Nanobody substitutions against a Kurthia DUF695 protein

A helix-borne glutamate marks this site on the DUF695 domain-containing protein from Kurthia, and the starting nanobody surrounds it with hydrogen bonds and aliphatic side chains. All structures and binding outcomes here are computed rather than measured.

Target: MGYVTYLGINFPVDDLTIAKDFNFHLNSEHTDRLALTTVQNEFLHTKYVYAIQLPGELDDLNPQAKIESPIDYELARESLALLILLLRNNLHANDFAAVYFCWFGDEEEKLLGAAEIDLLSSQIPEIHTEERFLIRFNK

Starting binder: QLQLVESGGGLVQAGGSLRLSCTASGSANVQGWFRQGPGKEREFVAVILLISGSTYYVDSVKGRFTISRDNAKNTLYLQMNSLKSEDTAVYYCAAVRVSDTVDLYWGKGTRVTVSS

Co-folded model of the target and the binder:
């Protein structure tokens, strides 16, 4: 049991070219169907929801991780950079995507933080994350 | 500001090979190649993640294209083998730098034309 990252998008994952390499499973863990529905309805608000695995864990995008686990911090930055590049390329105009991450089993718990990223901005402010955190990507 | 300069585009016959280069003026966290064919939207081709070393490719180029880096020269490469007419496009180098901000940079592109 570990950290889980949920990706919400408004088009099927087949249209997000590299998503298959993230070990996406829409129905691979049927016991998680309620968790997917909860995250979809409460936080992501997208047509499709997937559990995904990124090279770094996005909850490490914070000053504590930078000091205590700089490699994990850099992997998290790399993962955010990848998401921004891919979503900017794949989202239609005026669409959005989102990610939500938490400890496995915390899906029904209250959100602790959120950030929004404008994918068309030339400068996207640094974000600081924590557990049970939502990032929304707008195009 | 990060500057990206592509080179290596040109005219090549189908089945041939070509290597694109992209020299960056500074560091980035993620680098990649995108392309835009005639009358098409820009599409993802390949990406390399600097820390993890992971690479990802669009399905249509898997097994034919290889993305790589020369860190000493701060240069990104795309080796394109077994080229097809469908690969005709302007190829763009892209980079994402994460600092106090997350910044996206694009090169001006290099044209690849694959003749039958």
């Amino acid at each position: 049991m570990g950290y889980v990252t949920y990706l919400g998008i408004n088009f099927p994952v087949d249209d997000l070219t590299i998503a298959k390499d993230f070990n996406f499973h829409l129905n691979s863990e049927h016991t998680d169907r309620l968790a997917l529905t909860t995250v979809q309805n409460e936080f992501l608000h997208t047509k499709y929801v997937y559990a995904i695995q990124l090279p770094g864990e996005l909850d490490d995008l914070n000053p504590q991780a930078k000091i205590e686990s700089p490699i994990d911090y850099e992997l998290a930055r790399e993962s955010l950079a990848l998401l921004i590049l891919l979503l900017r390329n794949n989202l239609h105009a005026n669409d959005f995507a989102a990610v939500y991450f938490c400890w496995f089993g915390d899906e029904e718990e209250k959100l602790l933080g959120a950030a929004e990223i404008d994918l068309l901005s030339s400068q996207i402010p640094e974000i600081h994350t924590e557990e049970r955190f939502l990032i929304r990507f707008n195009k | 500001q990060l500057q990206l300069v592509e080179s290596g585009g040109g005219l090549v016959q189908a089945g041939g090979s070509l290597r694109l280069s992209c020299t960056a003026s500074g560091s980035a966290n993620v680098q990649g190649w995108f392309r835009q064919g005639p009358g098409k939207e820009r599409e993802f081709v390949a990406v390399i993640l600097l820390i993890s070393g992971s690479t990802y490719y669009v399905d249509s180029v898997k097994g034919r294209f290889t993305i790589s880096r020369d860190n000493a020269k701060n240069t990104l490469y795309l080796q394109m083998n077994s080229l097809k007419s469908e690969d005709t496009a302007v190829y763009y180098c892209a980079a994402v730098r994460v600092s106090d901000t997350v910044d996206l940079y694009w090169g001006k592109g290099t044209r690849v034309t694959v003749s039958s």

Numbering is sequential along each chain, not by an antibody scheme. Substituted residues are always the binder's, and those they touch are the target's. Each mutant is made from, and compared with, the parent, meaning the best design so far.

Q: Leu49 rests against target Pro55, Glu78 and Leu82, and Thr101 against Gln123 and Ile124. What does L49F+T101P do?

A: It scores far below the parent, and no reliable pose emerges. An oversized ring or a proline-distorted loop could be responsible.

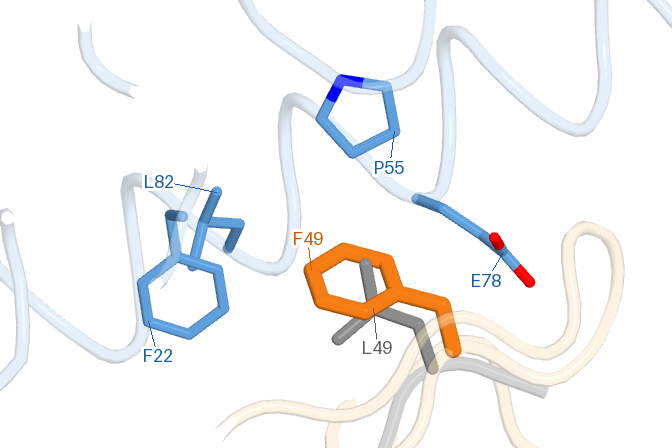
L49F, with the old side chain gray, the new one orange, and target Phe22, Pro55, Glu78 and Leu82 blue. Here and below, any dashes link polar atoms that lie close in one sampled model; some don't hold up in repeat predictions, and the text doesn't count them.

Q: Val96 lies on target Ala81 and Leu85. How does V96D fare?

A: The modelled interaction gets weaker. Aspartate keeps only Ala81, and packing by binder Val30 and Val47 also suffers. This nonpolar patch probably disfavors a charge.

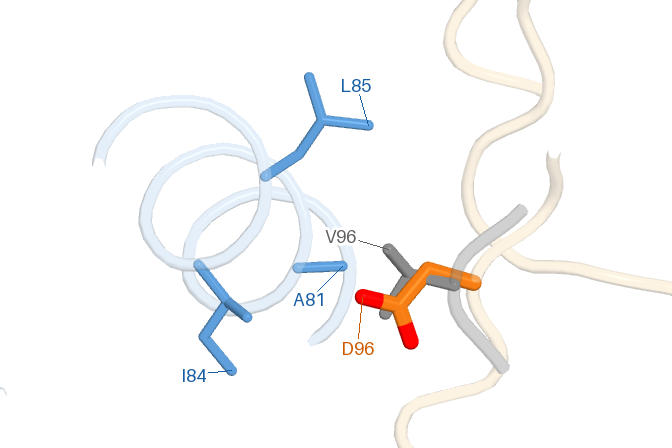
V96D beside target Ala81, Ile84 and Leu85.

Q: Ser99 grazes target Arg77 and Glu126, while Val102 touches Ile84 and Ile124 and pairs backbones with the latter. What about S99D+V102I?

A: It scores about level, so the parent stays. Ile102 keeps the pairing and adds Leu80, but Asp99 hardly meets Arg77, and binder Thr101 slips off Ile124.

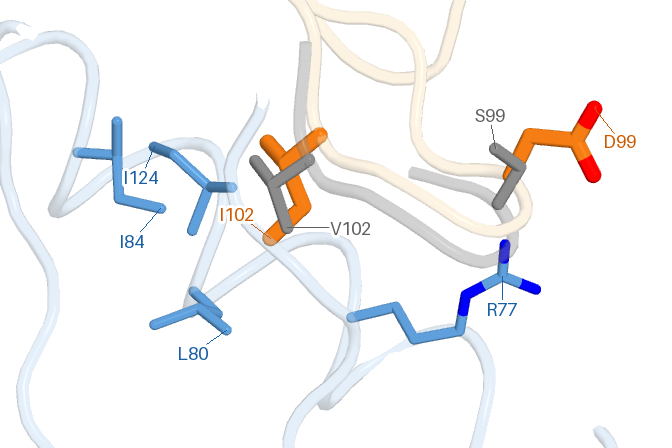
S99D+V102I with target Arg77, Leu80, Ile84 and Ile124.

Q: Leu49 sits among target Pro55, Glu78 and Leu82, and Ser52 hydrogen-bonds to Glu78. What follows from L49N+S52Y?

A: The pair is computed to be highly unfavorable, with no dependable pose. Lost nonpolar packing and crowding near Glu78 are both plausible causes.

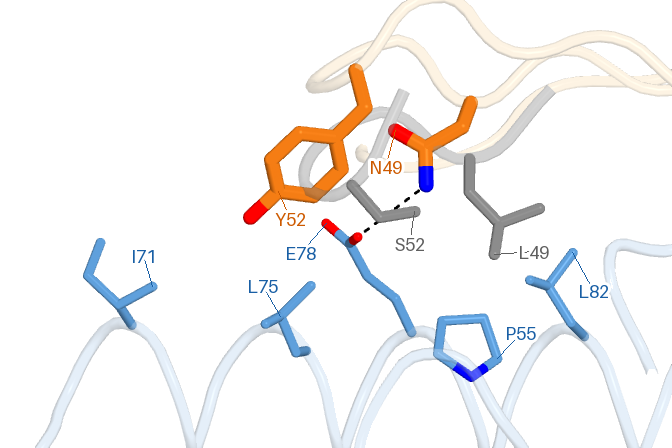
L49N+S52Y with target Pro55, Leu75, Glu78 and Leu82.

Q: Val102 touches target Ile84 and Ile124, and Leu104 touches Ile84 and Arg88. How does V102N+L104N compare?

A: It is inferior by the score. Asn102 only brushes Ser122 and Gln123, Asn104 finds no lasting partner, and backbone pairing with target Ile124 and Glu126 disappears. The loop seems to need a hydrophobic anchor.

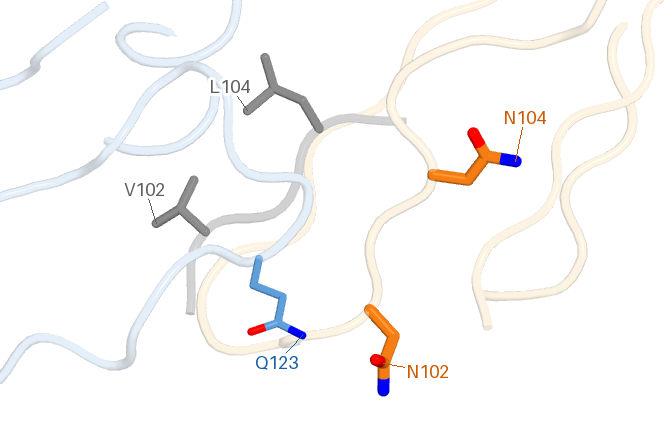
V102N+L104N near target Gln123, with the old binder laid onto the new pose.

Q: Ile51 contacts target Leu75 and Glu78, and Val102 contacts Ile84 and Ile124. What happens with I51L+V102I?

A: The modelled interaction gets stronger, and this mutant becomes the parent. Leu51 lies against Glu74 and Leu75, keeping its backbone bond to Glu78, while Ile102 also reaches Leu80. Improved packing may outweigh a lost salt bridge between binder Asp59 and target Lys20, though neither substitution can be credited alone.

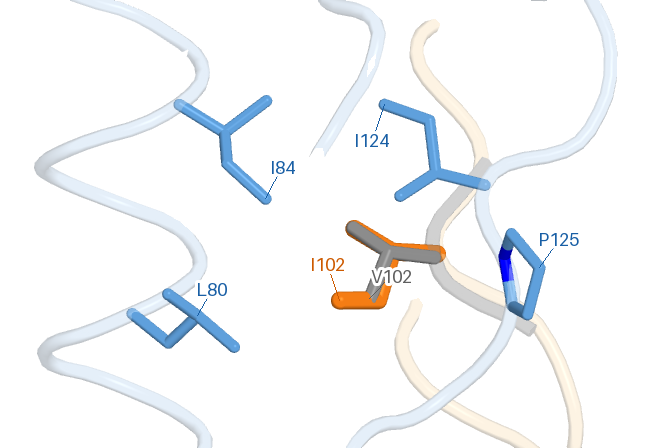
V102I among target Leu80, Ile84, Ile124 and Pro125.

Q: Asp100 pairs backbones with target Glu126 despite their like charges, and Ile102 nestles among Leu80, Ile84 and Ile124. What does D100Y+I102L bring?

A: It scores far below the parent. The backbone bonds and packing partners persist, and the like-charge pairing is gone, so the contacts do not explain the drop.

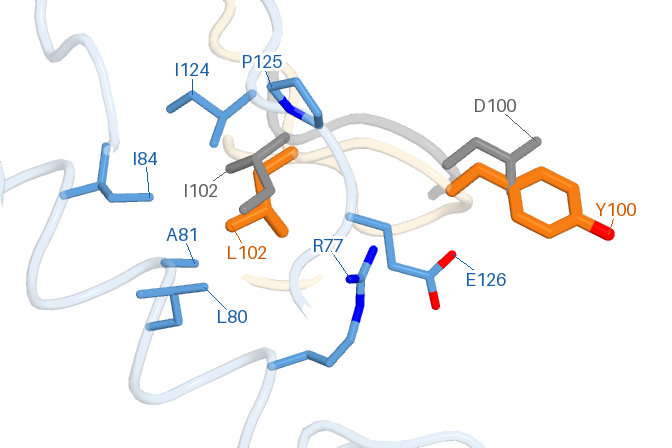
D100Y+I102L with target Leu80, Ile84, Ile124 and Glu126.

Q: Val30 leans on target Glu78 and Ala81. What is the effect of V30A?

A: The modelled interaction gets much weaker. Alanine retains only Ala81, and binder Leu104 leaves target Ile84. The smaller side chain probably leaves a gap against the helix.

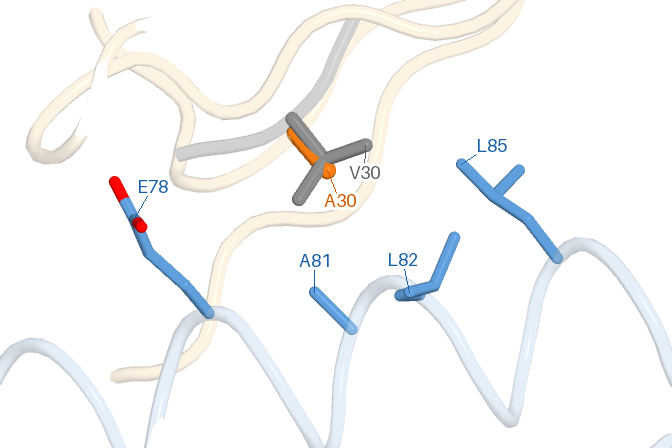
V30A facing target Glu78, Ala81, Leu82 and Leu85.

Q: Ser52 hydrogen-bonds to target Glu78, and Tyr56 lies against Phe22 and Asn23. How does S52W+Y56L do?

A: It is far inferior by the score. Trp52 meets Pro55 and Leu75 but keeps only the backbone bond to Glu78, while Leu56 touches Phe22 and Leu82. Losing serine's hydroxyl may matter, as may losing tyrosine's ring.

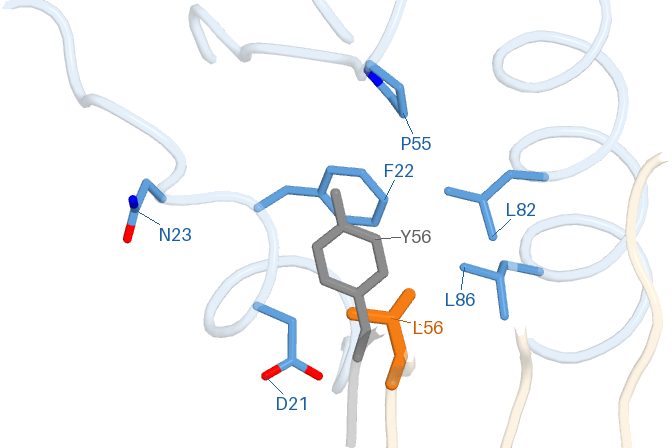
Y56L near target Phe22, Asn23 and Leu82.

Q: What if Val30, on target Glu78 and Ala81, is lengthened by V30I?

A: This mutant scores below the parent. Ile30 adds Leu82, but binder Ile102 loses its packing on target Ile124, and binder Leu104 on Ile84. With alanine also inferior, valine appears to be the size that fits.

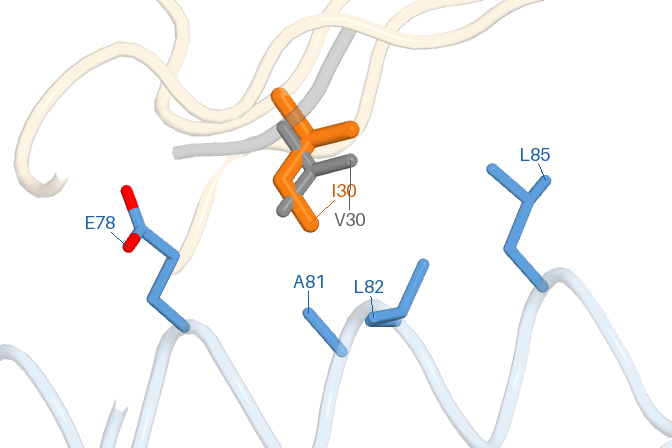
V30I facing target Glu78, Ala81, Leu82 and Leu85.

Q: Leu50 bonds through its backbone to target Glu78, and Ser99 skims Arg77 and Glu126. Where does L50T+S99D land?

A: It is computed to be unfavorable. Thr50 keeps the bond and Asp99 still only skims Arg77, so the contacts offer no clear reason.

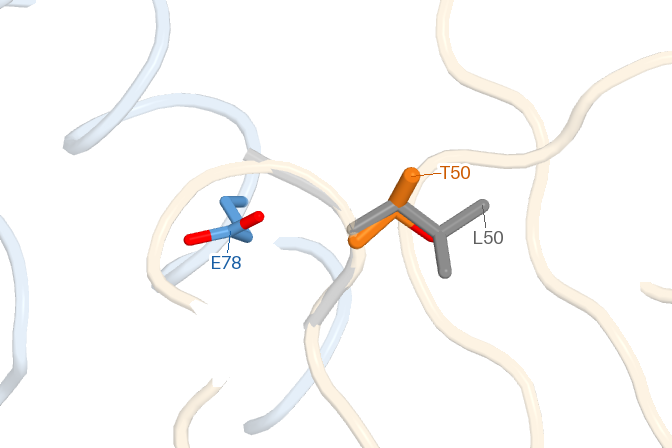
L50T beside target Glu78.

Q: Leu49 presses on target Pro55, Glu78 and Leu82, while Thr101 now just brushes Gln123 through Glu126. What comes of L49N+T101M?

A: It scores far below the parent and cannot be placed with confidence. Every mutant replacing Leu49 behaves this way, which suggests that leucine matters, although each carries a second substitution.

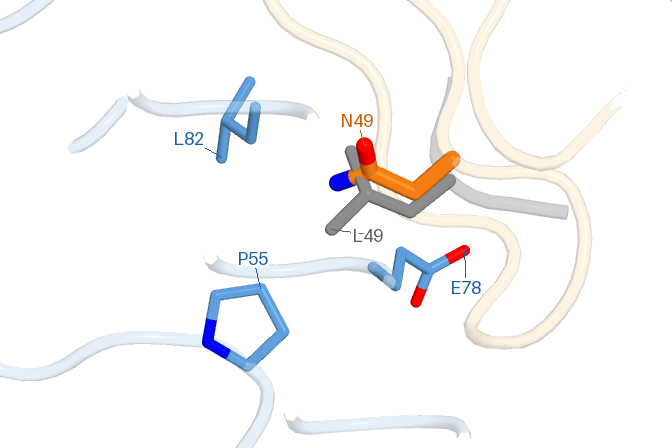
L49N among target Pro55, Glu78 and Leu82.

Q: Ser52 bonds to target Glu78, and Ile102 contacts Leu80, Ile84 and Ile124. What does S52A+I102E do?

A: The modelled interaction gets weaker. Ala52 lacks the side-chain bond, Glu102 moves to Ser122, and the loop's backbone pairing shifts from target Ile124 and Glu126 to Ser122. The hydrophobic cluster probably rejects a carboxylate, though the missing hydroxyl may contribute.

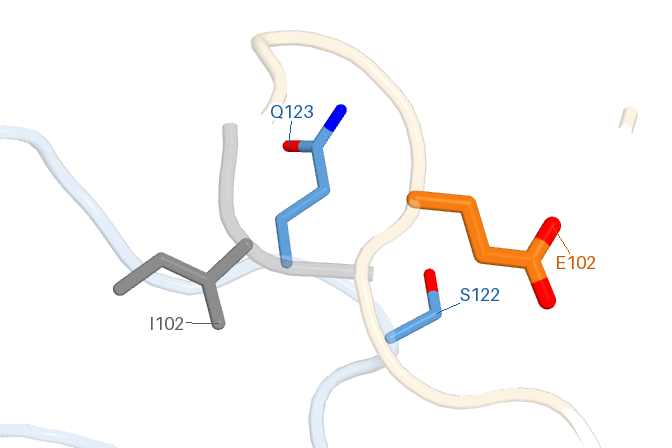
I102E near target Ser122 and Gln123, with the old binder laid onto the new pose.

Q: Asn29 lightly touches target Glu74 and Glu78. How does N29Y compare?

A: The score is essentially unchanged, and the parent is kept. Tyr29 hydrogen-bonds to Glu74 and Arg77 and lies against them and Glu78. Binder Ile102 loses its packing on target Ile124, perhaps offsetting the gain.

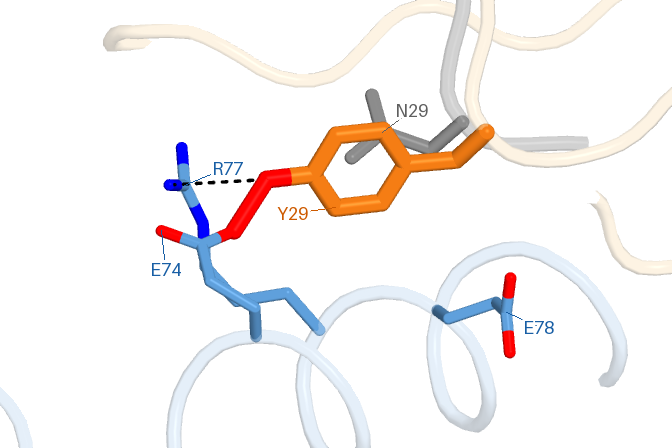
N29Y with target Glu74, Arg77 and Glu78.

Q: Leu51 rests on target Glu74 and Leu75, and Val98 holds Arg77 by packing and a backbone bond. What about L51R+V98K?

A: It is inferior by the score. Both new side chains form salt bridges with Glu74, but Lys98 lets go of Arg77, and binder Asp100 loses its backbone pairing with target Glu126. The added charge pairs apparently do not repay the disturbance to the loop.

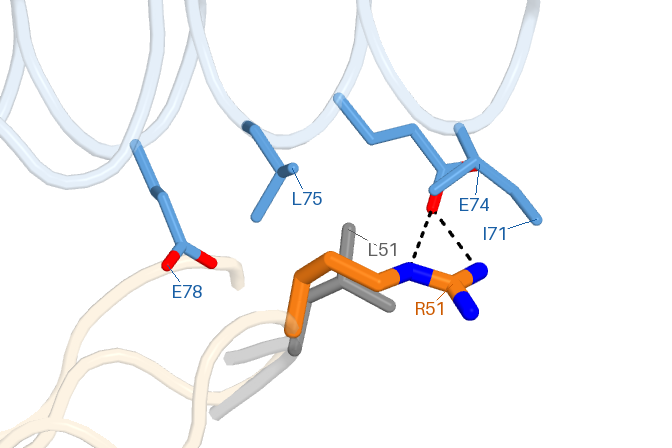
L51R beside target Ile71, Glu74, Leu75 and Glu78.

Q: Asn29 grazes target Glu74 and Glu78, while binder Arg97 has no consistent target partner. How does N29D+R97L fare?

A: It scores below the parent. Asp29 only grazes Glu78 and Leu97 stays out of contact, which explains little. Added negative charge near the glutamates is one possible cause.

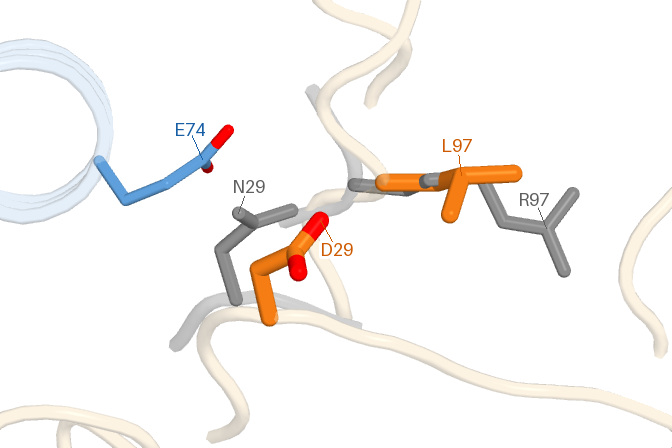
N29D+R97L with target Glu74.

Q: Leu104 lies against target Ile84 and Arg88. What does L104E do?

A: It is computed to be favorable and is carried forward. Glu104 packs against Leu85 and Arg88, forms a salt bridge with Arg88 and hydrogen-bonds to Asn89. Glutamate likely suits this spot because its methylenes can pack while its carboxylate reaches polar partners.

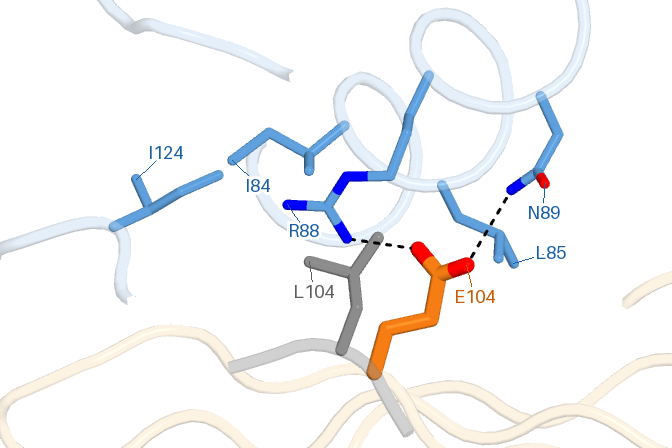
L104E with target Ile84, Leu85, Arg88 and Asn89.

The best design overall is I51L+V102I+L104E, which scores far above the start and has a confidently predicted interface.

Final binder: QLQLVESGGGLVQAGGSLRLSCTASGSANVQGWFRQGPGKEREFVAVILLLSGSTYYVDSVKGRFTISRDNAKNTLYLQMNSLKSEDTAVYYCAAVRVSDTIDEYWGKGTRVTVSS

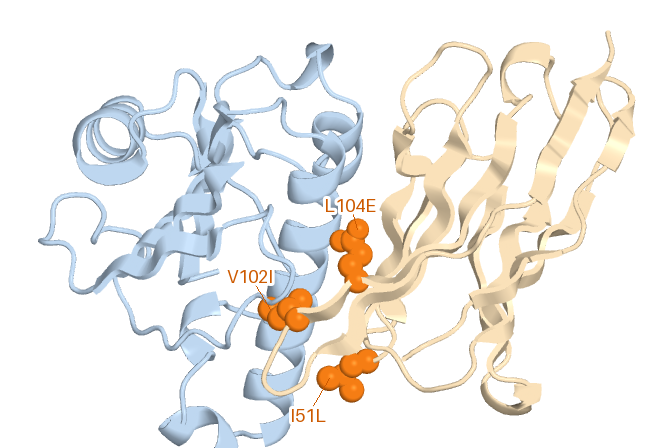
The final complex, with the target pale blue, the binder pale orange and side chains that differ from the start as orange spheres.

The predictions favor a binder that holds target Glu78 with the backbone of positions 50 to 52 and the Ser52 hydroxyl. Around it they favor medium-sized aliphatic side chains: binder Val30, Leu49, Leu51 and Val96. Binder Ile102 suits the cluster of target Leu80, Ile84 and Ile124, with its loop pairing backbones with Ile124 and Glu126, and binder Glu104 complements target Arg88 and Asn89.

They disfavor resizing Val30 or putting aspartate at 96. On the less certain evidence of paired substitutions, they also disfavor replacing Leu49 or Ser52, making position 102 polar, and gaining salt bridges at the expense of backbone pairing.